A minibinder against an Acidobacteriota DUF2147 domain-containing protein

The surface this binder covers runs from the strands at the two ends of the target's chain, across a patch of mixed charged and nonpolar side chains, to a loop rich in isoleucine and leucine. The target is a DUF2147 domain-containing protein from an Acidobacteriota bacterium, possibly just one domain of it.

Target sequence: MNGKKTAHIRIENAGGKYFGTIVFLTEPVYPAGDKGGMAGKPKVDRENPDPSKRSEPIVGLRILRDFVFKNGNLWDGGRIYDPENGKDYKCKMTLKSPDVLDVRGFVGISLIGRTDTWTRVK

Starting binder, 82 residues: QAVYFYRDSNPDYGRYTVEKIDGDRILARLPPDGEPVTITVAQLRADLQRAVDEGDDEEARAAADLLREFGLEPDPEVYPPQ

Folding the sequences together gives this model.
Amino acid sequence: MNGKKTAHIRIENAGGKYFGTIVFLTEPVYPAGDKGGMAGKPKVDRENPDPSKRSEPIVGLRILRDFVFKNGNLWDGGRIYDPENGKDYKCKMTLKSPDVLDVRGFVGISLIGRTDTWTRVK
Amino acid sequence: QAVYFYRDSNPDYGRYTVEKIDGDRILARLPPDGEPVTITVAQLRADLQRAVDEGDDEEARAAADLLREFGLEPDPEVYPPQ
Repeated sequence: MNGKKTAHIRIENAGGKYFGTIVFLTEPVYPAGDKGGMAGKPKVDRENPDPSKRSEPIVGLRILRDFVFKNGNLWDGGRIYDPENGKDYKCKMTLKSPDVLDVRGFVGISLIGRTDTWTRVK
Repeated sequence: QAVYFYRDSNPDYGRYTVEKIDGDRILARLPPDGEPVTITVAQLRADLQRAVDEGDDEEARAAADLLREFGLEPDPEVYPPQ
């Protein structure tokens, strides 16, 4: 796979549930021409529906929450937050191999959704 | 312990728009670019059964609602009327 890597996500268990945090961004600052007027500034959670959170850095942000290991290679019942639009979606994760994680986000039924494939950092 | 993954992209998981029924097939499109998704009525009924078996009330309701959009009804033994 030759897809562009955008972030490192740390996934960890806490209290029997799984959570994911952005710990590194490939492009940590807004580019020239940023439509939000923040060219050259560090990326923040500026689309968050809560105005008090809009200055929080993207690095350190929890984007995966409340996943429960179900069986085999499936984590279910969780949600993924997209800071680019401020929206939170239902989500399932499937470990396709020790190094390949499919992250499937959806609204409504899981049969209609999109899958983003993440690869393990060695 | 923590495990680290590279995120390859960040797709828009947004709400779909159902376009049509063609026989047993349901065509949906995902915003913003309208990516097509095709499922069958049989797949939808199977998802409803799975959601009920797992106690996933949100998905069960969504699957039943989608069946009804096409003039179909859930099997009452699987998903009884409210």

The binder's first strand pairs with the target's terminal strands, and the loop after it passes over target Tyr89 and Arg114. Later strands and helices meet the target loop from Val107 to Ile112. All structures and binding outcomes here are computed, and none has been measured. Each trial mutates the best binder so far, called the parent, and is compared with it.

Q: Does Ala2Ser/Arg15Pro/Asp47Asn loosen the binder's hold on the target?

A: No, the predicted hold becomes far firmer. Ser2, just before the first strand, keeps alanine's contact with target Arg10 and adds a hydrogen bond to target Glu12. Loop residue Pro15 and helix residue Asn47 still touch target Val107 and Leu111 respectively, and shedding charge plausibly suits these nonpolar partners. Binder Asp12 also gains bonds to target Lys87 and Tyr89. The credit cannot be divided, and all three mutations pass into the new parent.

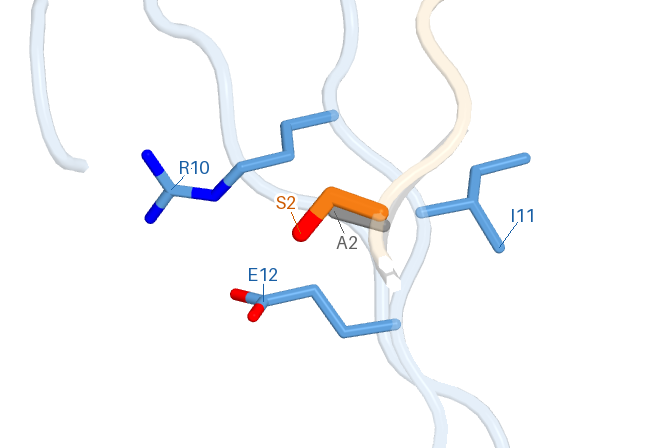
Ala2Ser beside target Arg10, Ile11 and Glu12, with the old side chain gray, the new one orange and the target blue. Throughout, dashed lines are the polar contacts of just the one model drawn; only those that persist from model to model count as bonds in the text.

Q: Is Tyr6Ala/Asp33Glu/Glu59Phe likely to hurt the interaction?

A: Yes, it is predicted to hurt badly, leaving no reliable bound arrangement. In the parent, Tyr6 on the first strand lies against target Lys5, His8, Arg120 and Val121, loop residue Asp33 pairs with target Arg114, and helix residue Glu59 bonds to target Lys92 and Ser110. Losing the ring or the Glu59 carboxylate could each be costly.

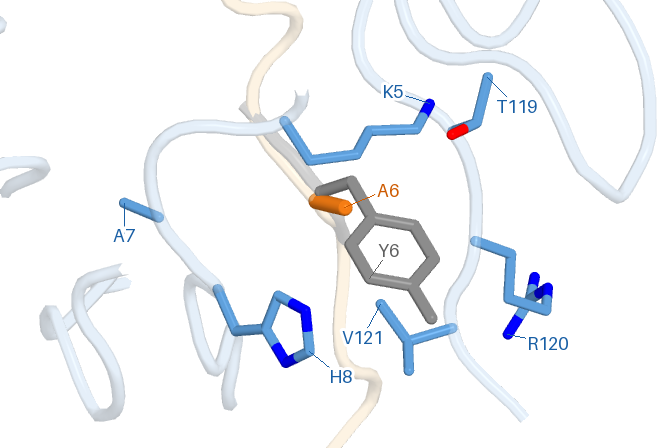
Tyr6Ala with target Lys5, His8, Arg120 and Val121.

Q: Suppose we are choosing variants to order: should Asp56Trp bind better or worse than the parent?

A: Far worse, by prediction, and its position on the target becomes uncertain. Asp56, in the loop between the helices, forms a salt bridge with target Lys90. A bulky, neutral indole cannot supply that charge and may not fit.

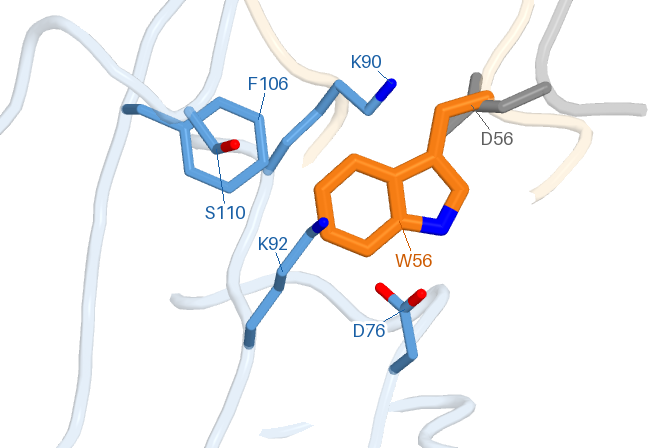
Asp56Trp, laid onto the parent's pose, near target Asp76, Lys90 and Lys92.

Q: Does Pro11Ser/Tyr16Leu/Glu59Asp weaken the grip?

A: Yes, the computed grip is much weaker, with no dependable docking. In the parent's first long loop, Pro11 rests on target Arg114 and Asp116, and Tyr16 on target Ile112. Serine may slacken that loop, while the shorter Asp59 may fall short of target Ser110.

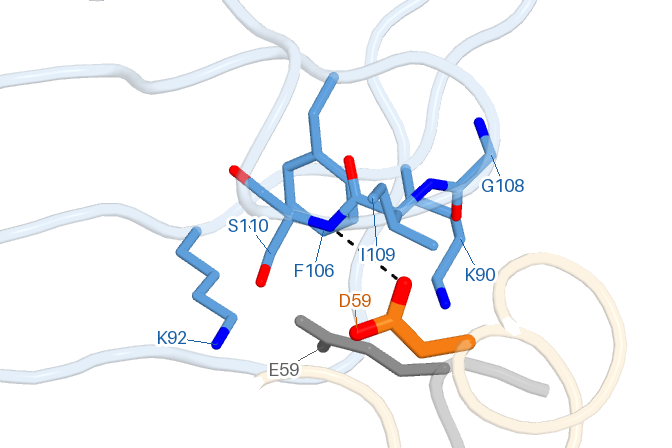
Glu59Asp near target Lys92, Ile109 and Ser110.

Q: Would you expect Asp12Asn to harm the interaction?

A: No, it is predicted to help. This loop residue keeps its backbone hydrogen bond to target Arg114 but gives up the salt bridge to target Lys87 and the hydrogen bond to target Tyr89. Binder Gly14 also lets go of target Lys87. The contacts do not explain the gain, though a neutral amide may be cheaper to strip of water. Asn12 joins the parent.

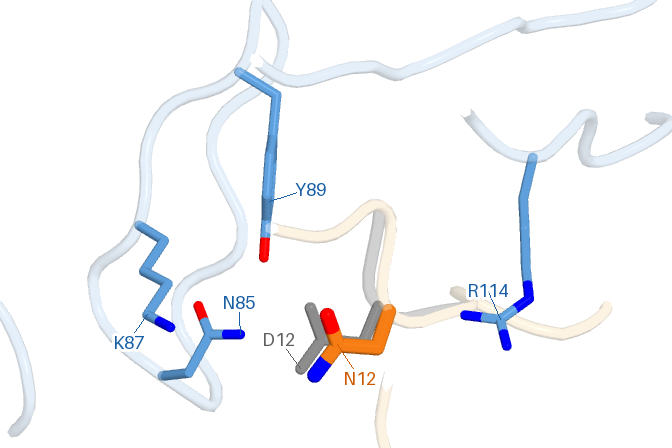
Asp12Asn with target Lys87, Tyr89 and Arg114.

Q: Is Tyr16Val/Glu35Leu/Val37Leu a better or worse candidate than this parent?

A: Much worse; predicted binding drops steeply. Val16 still touches target Ile112, and Leu37, on the fourth strand, settles against it too. On that same strand, however, Leu35 barely reaches target Arg114, where glutamate made a salt bridge. That lost pairing is a plausible cause.

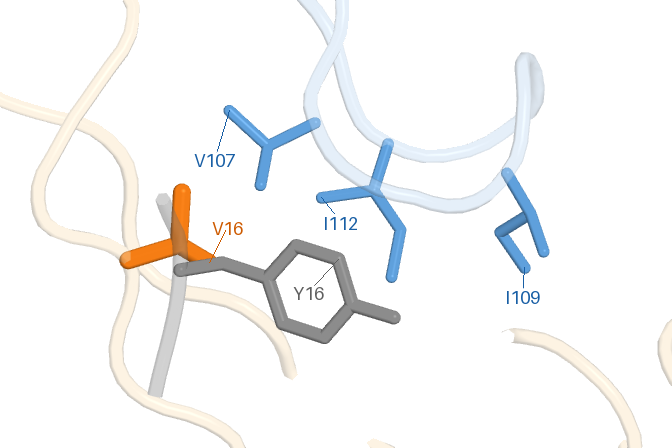
Tyr16Val near target Val107, Ile109 and Ile112.

Q: Does Asn12Thr/Pro32Ala/Leu66Arg reduce the hold?

A: Yes, greatly in the model, which finds no convincing placement. In the parent, Asn12 bonds to target Arg114 through its backbone, loop residue Pro32 has no lasting target contact, and helix residue Leu66 grazes target Ile109 and Ile112. Arginine may bring unwelcome charge to those isoleucines, or the binder's own fold may suffer.

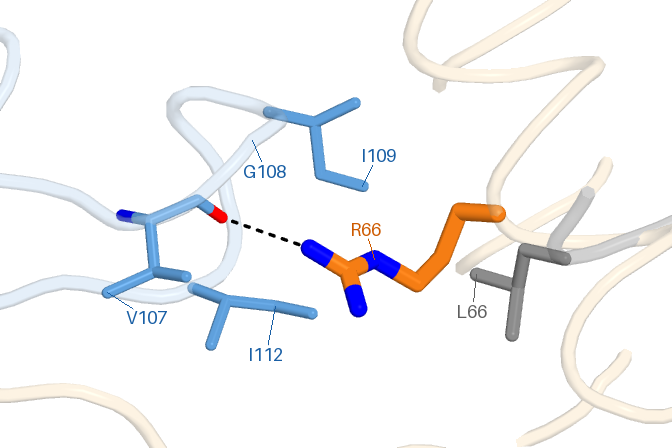
Leu66Arg near target Val107, Ile109 and Ile112.

Q: Is Phe5Leu likely to damage the interaction?

A: Yes, the predicted damage is large. Phe5 sits mid-strand against target Ile11, Leu101 and Trp118, its backbone paired with target Ile9. Leu5 instead touches target Lys5 and pairs with target Thr119, while binder Ser2 takes over Val3's pairing with target Ile11. The strand has slipped by one residue, suggesting that phenylalanine's fit sets its register.

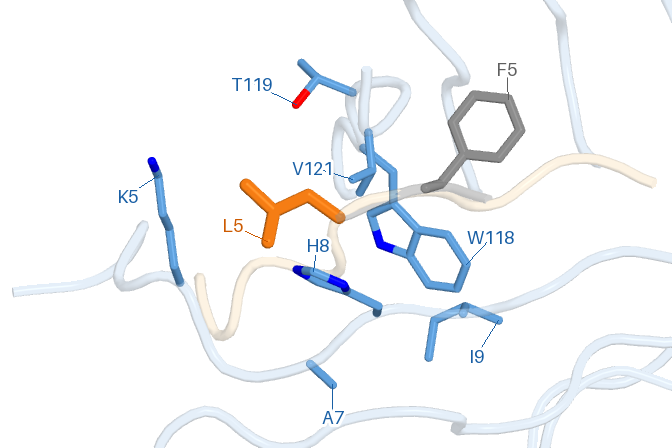
Phe5Leu with target Lys5, Ile9, Trp118 and Thr119.

Q: If we ordered Tyr6Met/Arg7Gln/Asn47Trp, should we expect better or worse binding?

A: Far worse, the prediction says. The first strand slips again: Met6 takes Arg7's place against target Thr6, Ala7 and Trp118, and Gln7 moves on to target Gly3 and Thr117. On the helix, Trp47 extends its contact from target Leu111 to Ile109 and Ser110, apparently too little to compensate.

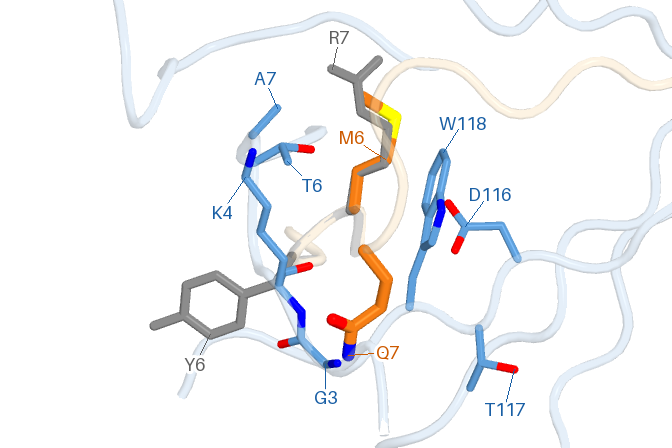
Tyr6Met/Arg7Gln with target Gly3, Thr6, Ala7, Thr117 and Trp118.

Q: Does Tyr16Phe/Glu35Pro/Glu58Asp loosen the hold?

A: Yes, the modelled hold is far looser. Phe16 still meets target Ile112, and helix residue 58 only brushes target Lys90 with either acid. Pro35 forfeits the salt bridge to target Arg114 and, lacking a backbone NH, may also disturb its strand.

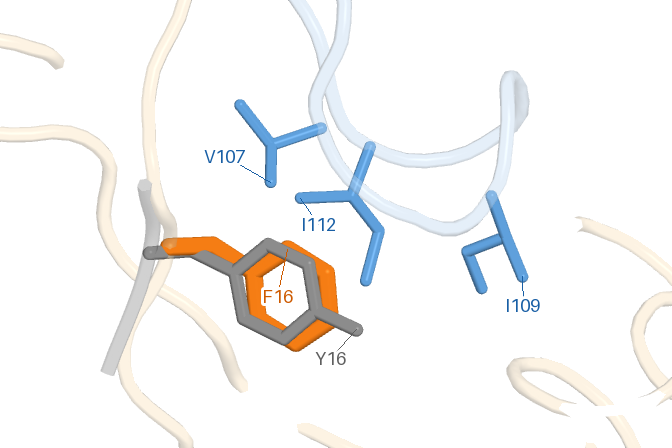
Tyr16Phe near target Val107, Ile109 and Ile112.

Q: Might Gln1His/Asn12Trp/Gly14Tyr hurt the interaction?

A: Yes, severely, as computed. At the chain's tip, His1 gains contact with target Arg10. In the loop, Trp12 and Tyr14 settle on target Tyr89 and Val107 respectively. Yet residue 12 loses its backbone bond to target Arg114, and binder Ser2 and Arg7 lose hydrogen bonds to target Glu12 and Thr6. The added rings may push the binder out of position.

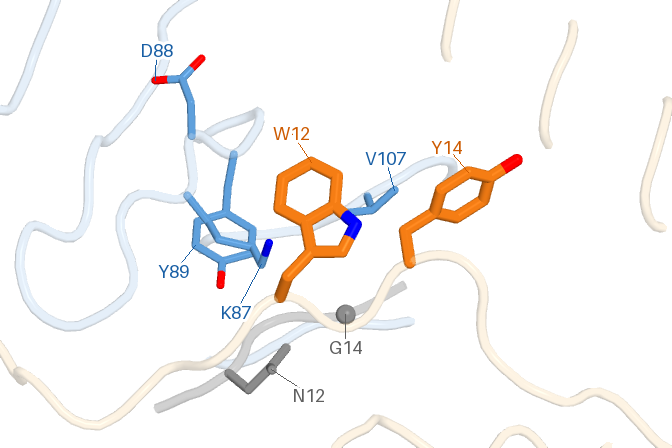
Asn12Trp/Gly14Tyr near target Lys87, Tyr89 and Val107, with the parent laid onto the new pose.

Q: Would Asp8Ser/Asn12Ser/Glu35Tyr be a better or worse order than the parent?

A: Much worse in predicted binding. Ser8, just past the first strand, adds hydrogen bonds to target Asp116 and Thr117, and Ser12 keeps the backbone bond to target Arg114. Tyr35 lies against that arginine but cannot pair with its charge, a possible cause. Binder Pro15 also leaves target Val107.

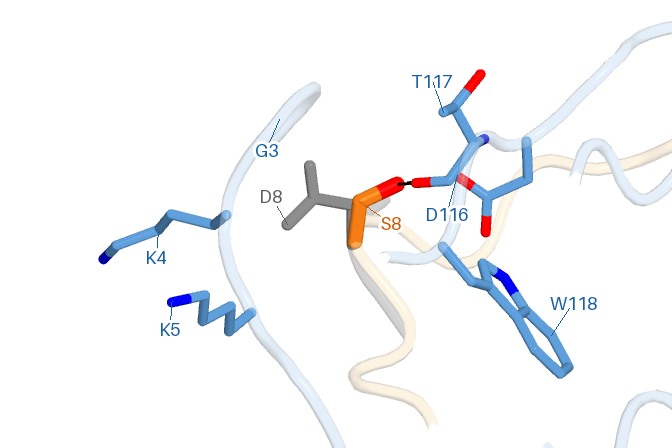
Asp8Ser with target Gly3, Asp116 and Thr117.

Q: Does Phe5Trp weaken the binder's grip?

A: Yes, the predicted grip weakens, though less drastically than with leucine. Trp5 abandons target Ile11, Leu101 and Trp118 for a surface including target His8, Phe24 and Thr26, and the strand slips as before. With both a smaller and a larger side chain displaced, the original site seems to select for phenylalanine's shape.

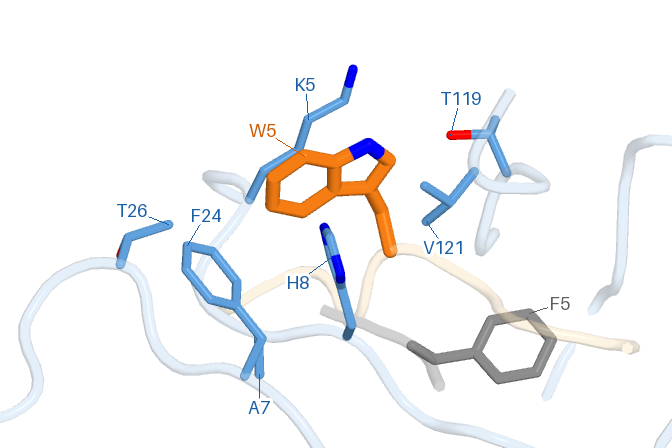
Phe5Trp near target His8, Phe24 and Thr26, with the parent laid onto the new pose.

Q: Is Ala63Tyr likely to impair the interaction?

A: Yes, the model has it hurting greatly. On the second helix, alanine only grazes target Ile109, whereas tyrosine presses on target Gly108 and Ile109 and bonds to the latter's backbone. Meanwhile binder Ala28, Glu35 and Asn47 lose target Ile112, Arg114 and Leu111 respectively. The ring probably wedges the surfaces apart.

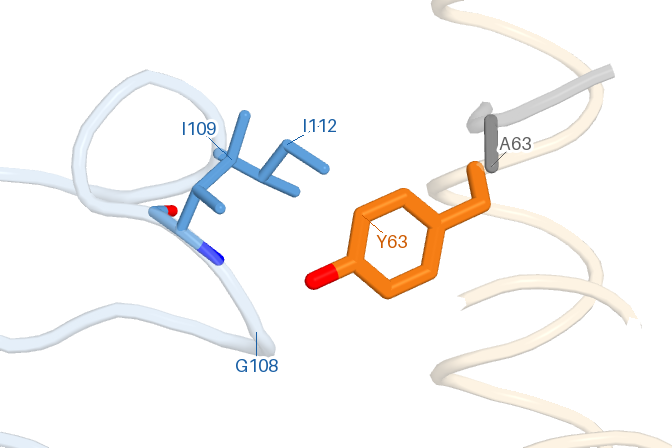
Ala63Tyr near target Gly108, Ile109 and Ile112, with the parent laid onto the new pose.

Q: Should Pro32Glu/Glu35Trp/Ile39Tyr bind better or worse?

A: Far worse, by computation. Glu32 gains a salt bridge to target Lys87. Tyr39, on the fourth strand, keeps isoleucine's contacts with target Leu111 and Ile112 and adds a hydrogen bond. But Trp35 loses target Arg114, as does the backbone of binder Pro31, and the new bonds seem not to make up for that.

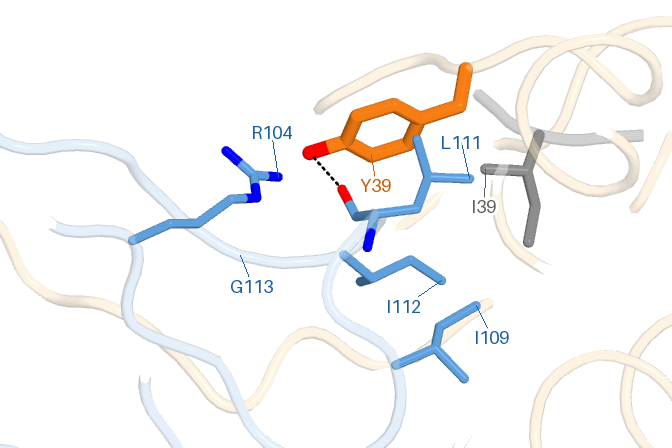
Ile39Tyr with target Leu111, Ile112 and Gly113.

Q: Does Tyr6Phe/Tyr13Phe/Tyr16Leu reduce the hold?

A: Yes, the predicted hold falls sharply. Phe6 keeps its strand pairing but loses target Arg120. In the loop, Phe13 retains target Ile80, Tyr89, Gly105 and Arg114, and Leu16 retains target Ile112. However, binder Asn10 loses its hydrogen bond to target Asp82, and Pro11 lifts off target Arg114 and Asp116. The tyrosines may help position this loop.

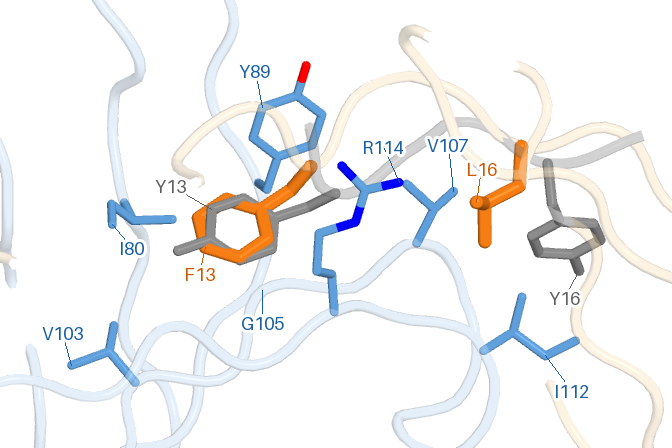
Tyr13Phe/Tyr16Leu with target Ile80, Tyr89, Ile112 and Arg114.

Q: Would you expect Asp56Glu/Glu58Gln/Ala62Glu to hurt?

A: Yes, a large loss is predicted. The longer Glu56 gives up target Lys90 and lies near target Asp76, a like charge. On the second helix, Glu62 picks up that lysine while still touching target Gly108, and Gln58 remains marginal. An acid's placement seems to matter as well as its charge.

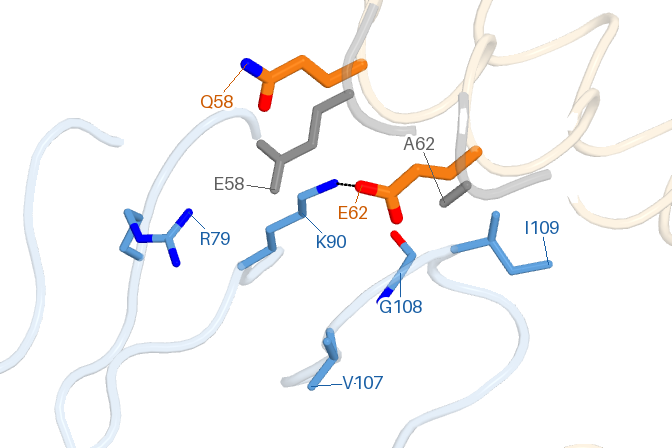
Ala62Glu/Glu58Gln near target Arg79, Lys90 and Gly108.

Q: Is Ala28Ile a better or worse variant to order?

A: Far worse; computed binding drops markedly. Both side chains touch target Ile112 from the third strand. Binder Leu30 gains a backbone bond to target Arg114, while Pro15 loses target Val107. These small shifts hardly explain the drop, though the branched side chain may crowd the site.

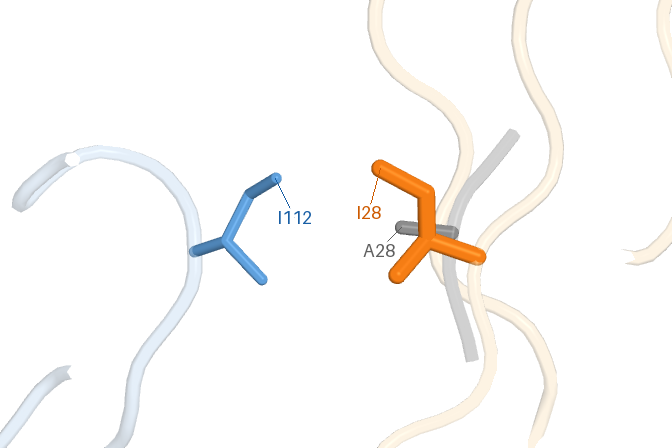
Ala28Ile beside target Ile112.

The best design overall carries Ala2Ser/Asp12Asn/Arg15Pro/Asp47Asn. It is predicted to bind far better than the starting binder, with a confidently modelled interface.

Final sequence: QSVYFYRDSNPNYGPYTVEKIDGDRILARLPPDGEPVTITVAQLRANLQRAVDEGDDEEARAAADLLREFGLEPDPEVYPPQ

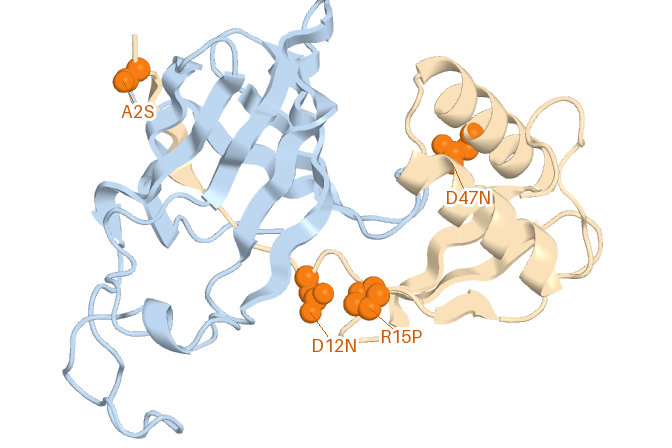
The whole final complex, with the target pale blue, the binder pale orange and side chains that differ from the start as orange spheres.

What does this target want? The predictions favor a binder strand, Val3 to Arg7, paired in register with the target's terminal strands. Phenylalanine at binder position 5 fits against target Ile11, Leu101 and Trp118, and Tyr6 is worth keeping beside it. In the following loop they favor neutral Asn12 over aspartate, with Asn10 bonding to target Asp82 and Pro11 and Tyr13 flanking target Arg114. Ser2, Pro15 and Asn47 are favored as a set.

Binder Glu35 appears to need its charge for target Arg114, though it is never mutated alone. The predictions also favor a short acid at binder position 56 for target Lys90, and keeping Glu59 for target Ser110. Around target Leu111 and Ile112, they favor the existing packing by binder Tyr16 and Ile39, with small alanines at 28 and 63. They argue against adding bulk beside that target loop, shifting the first strand, or trading established contacts for new ones.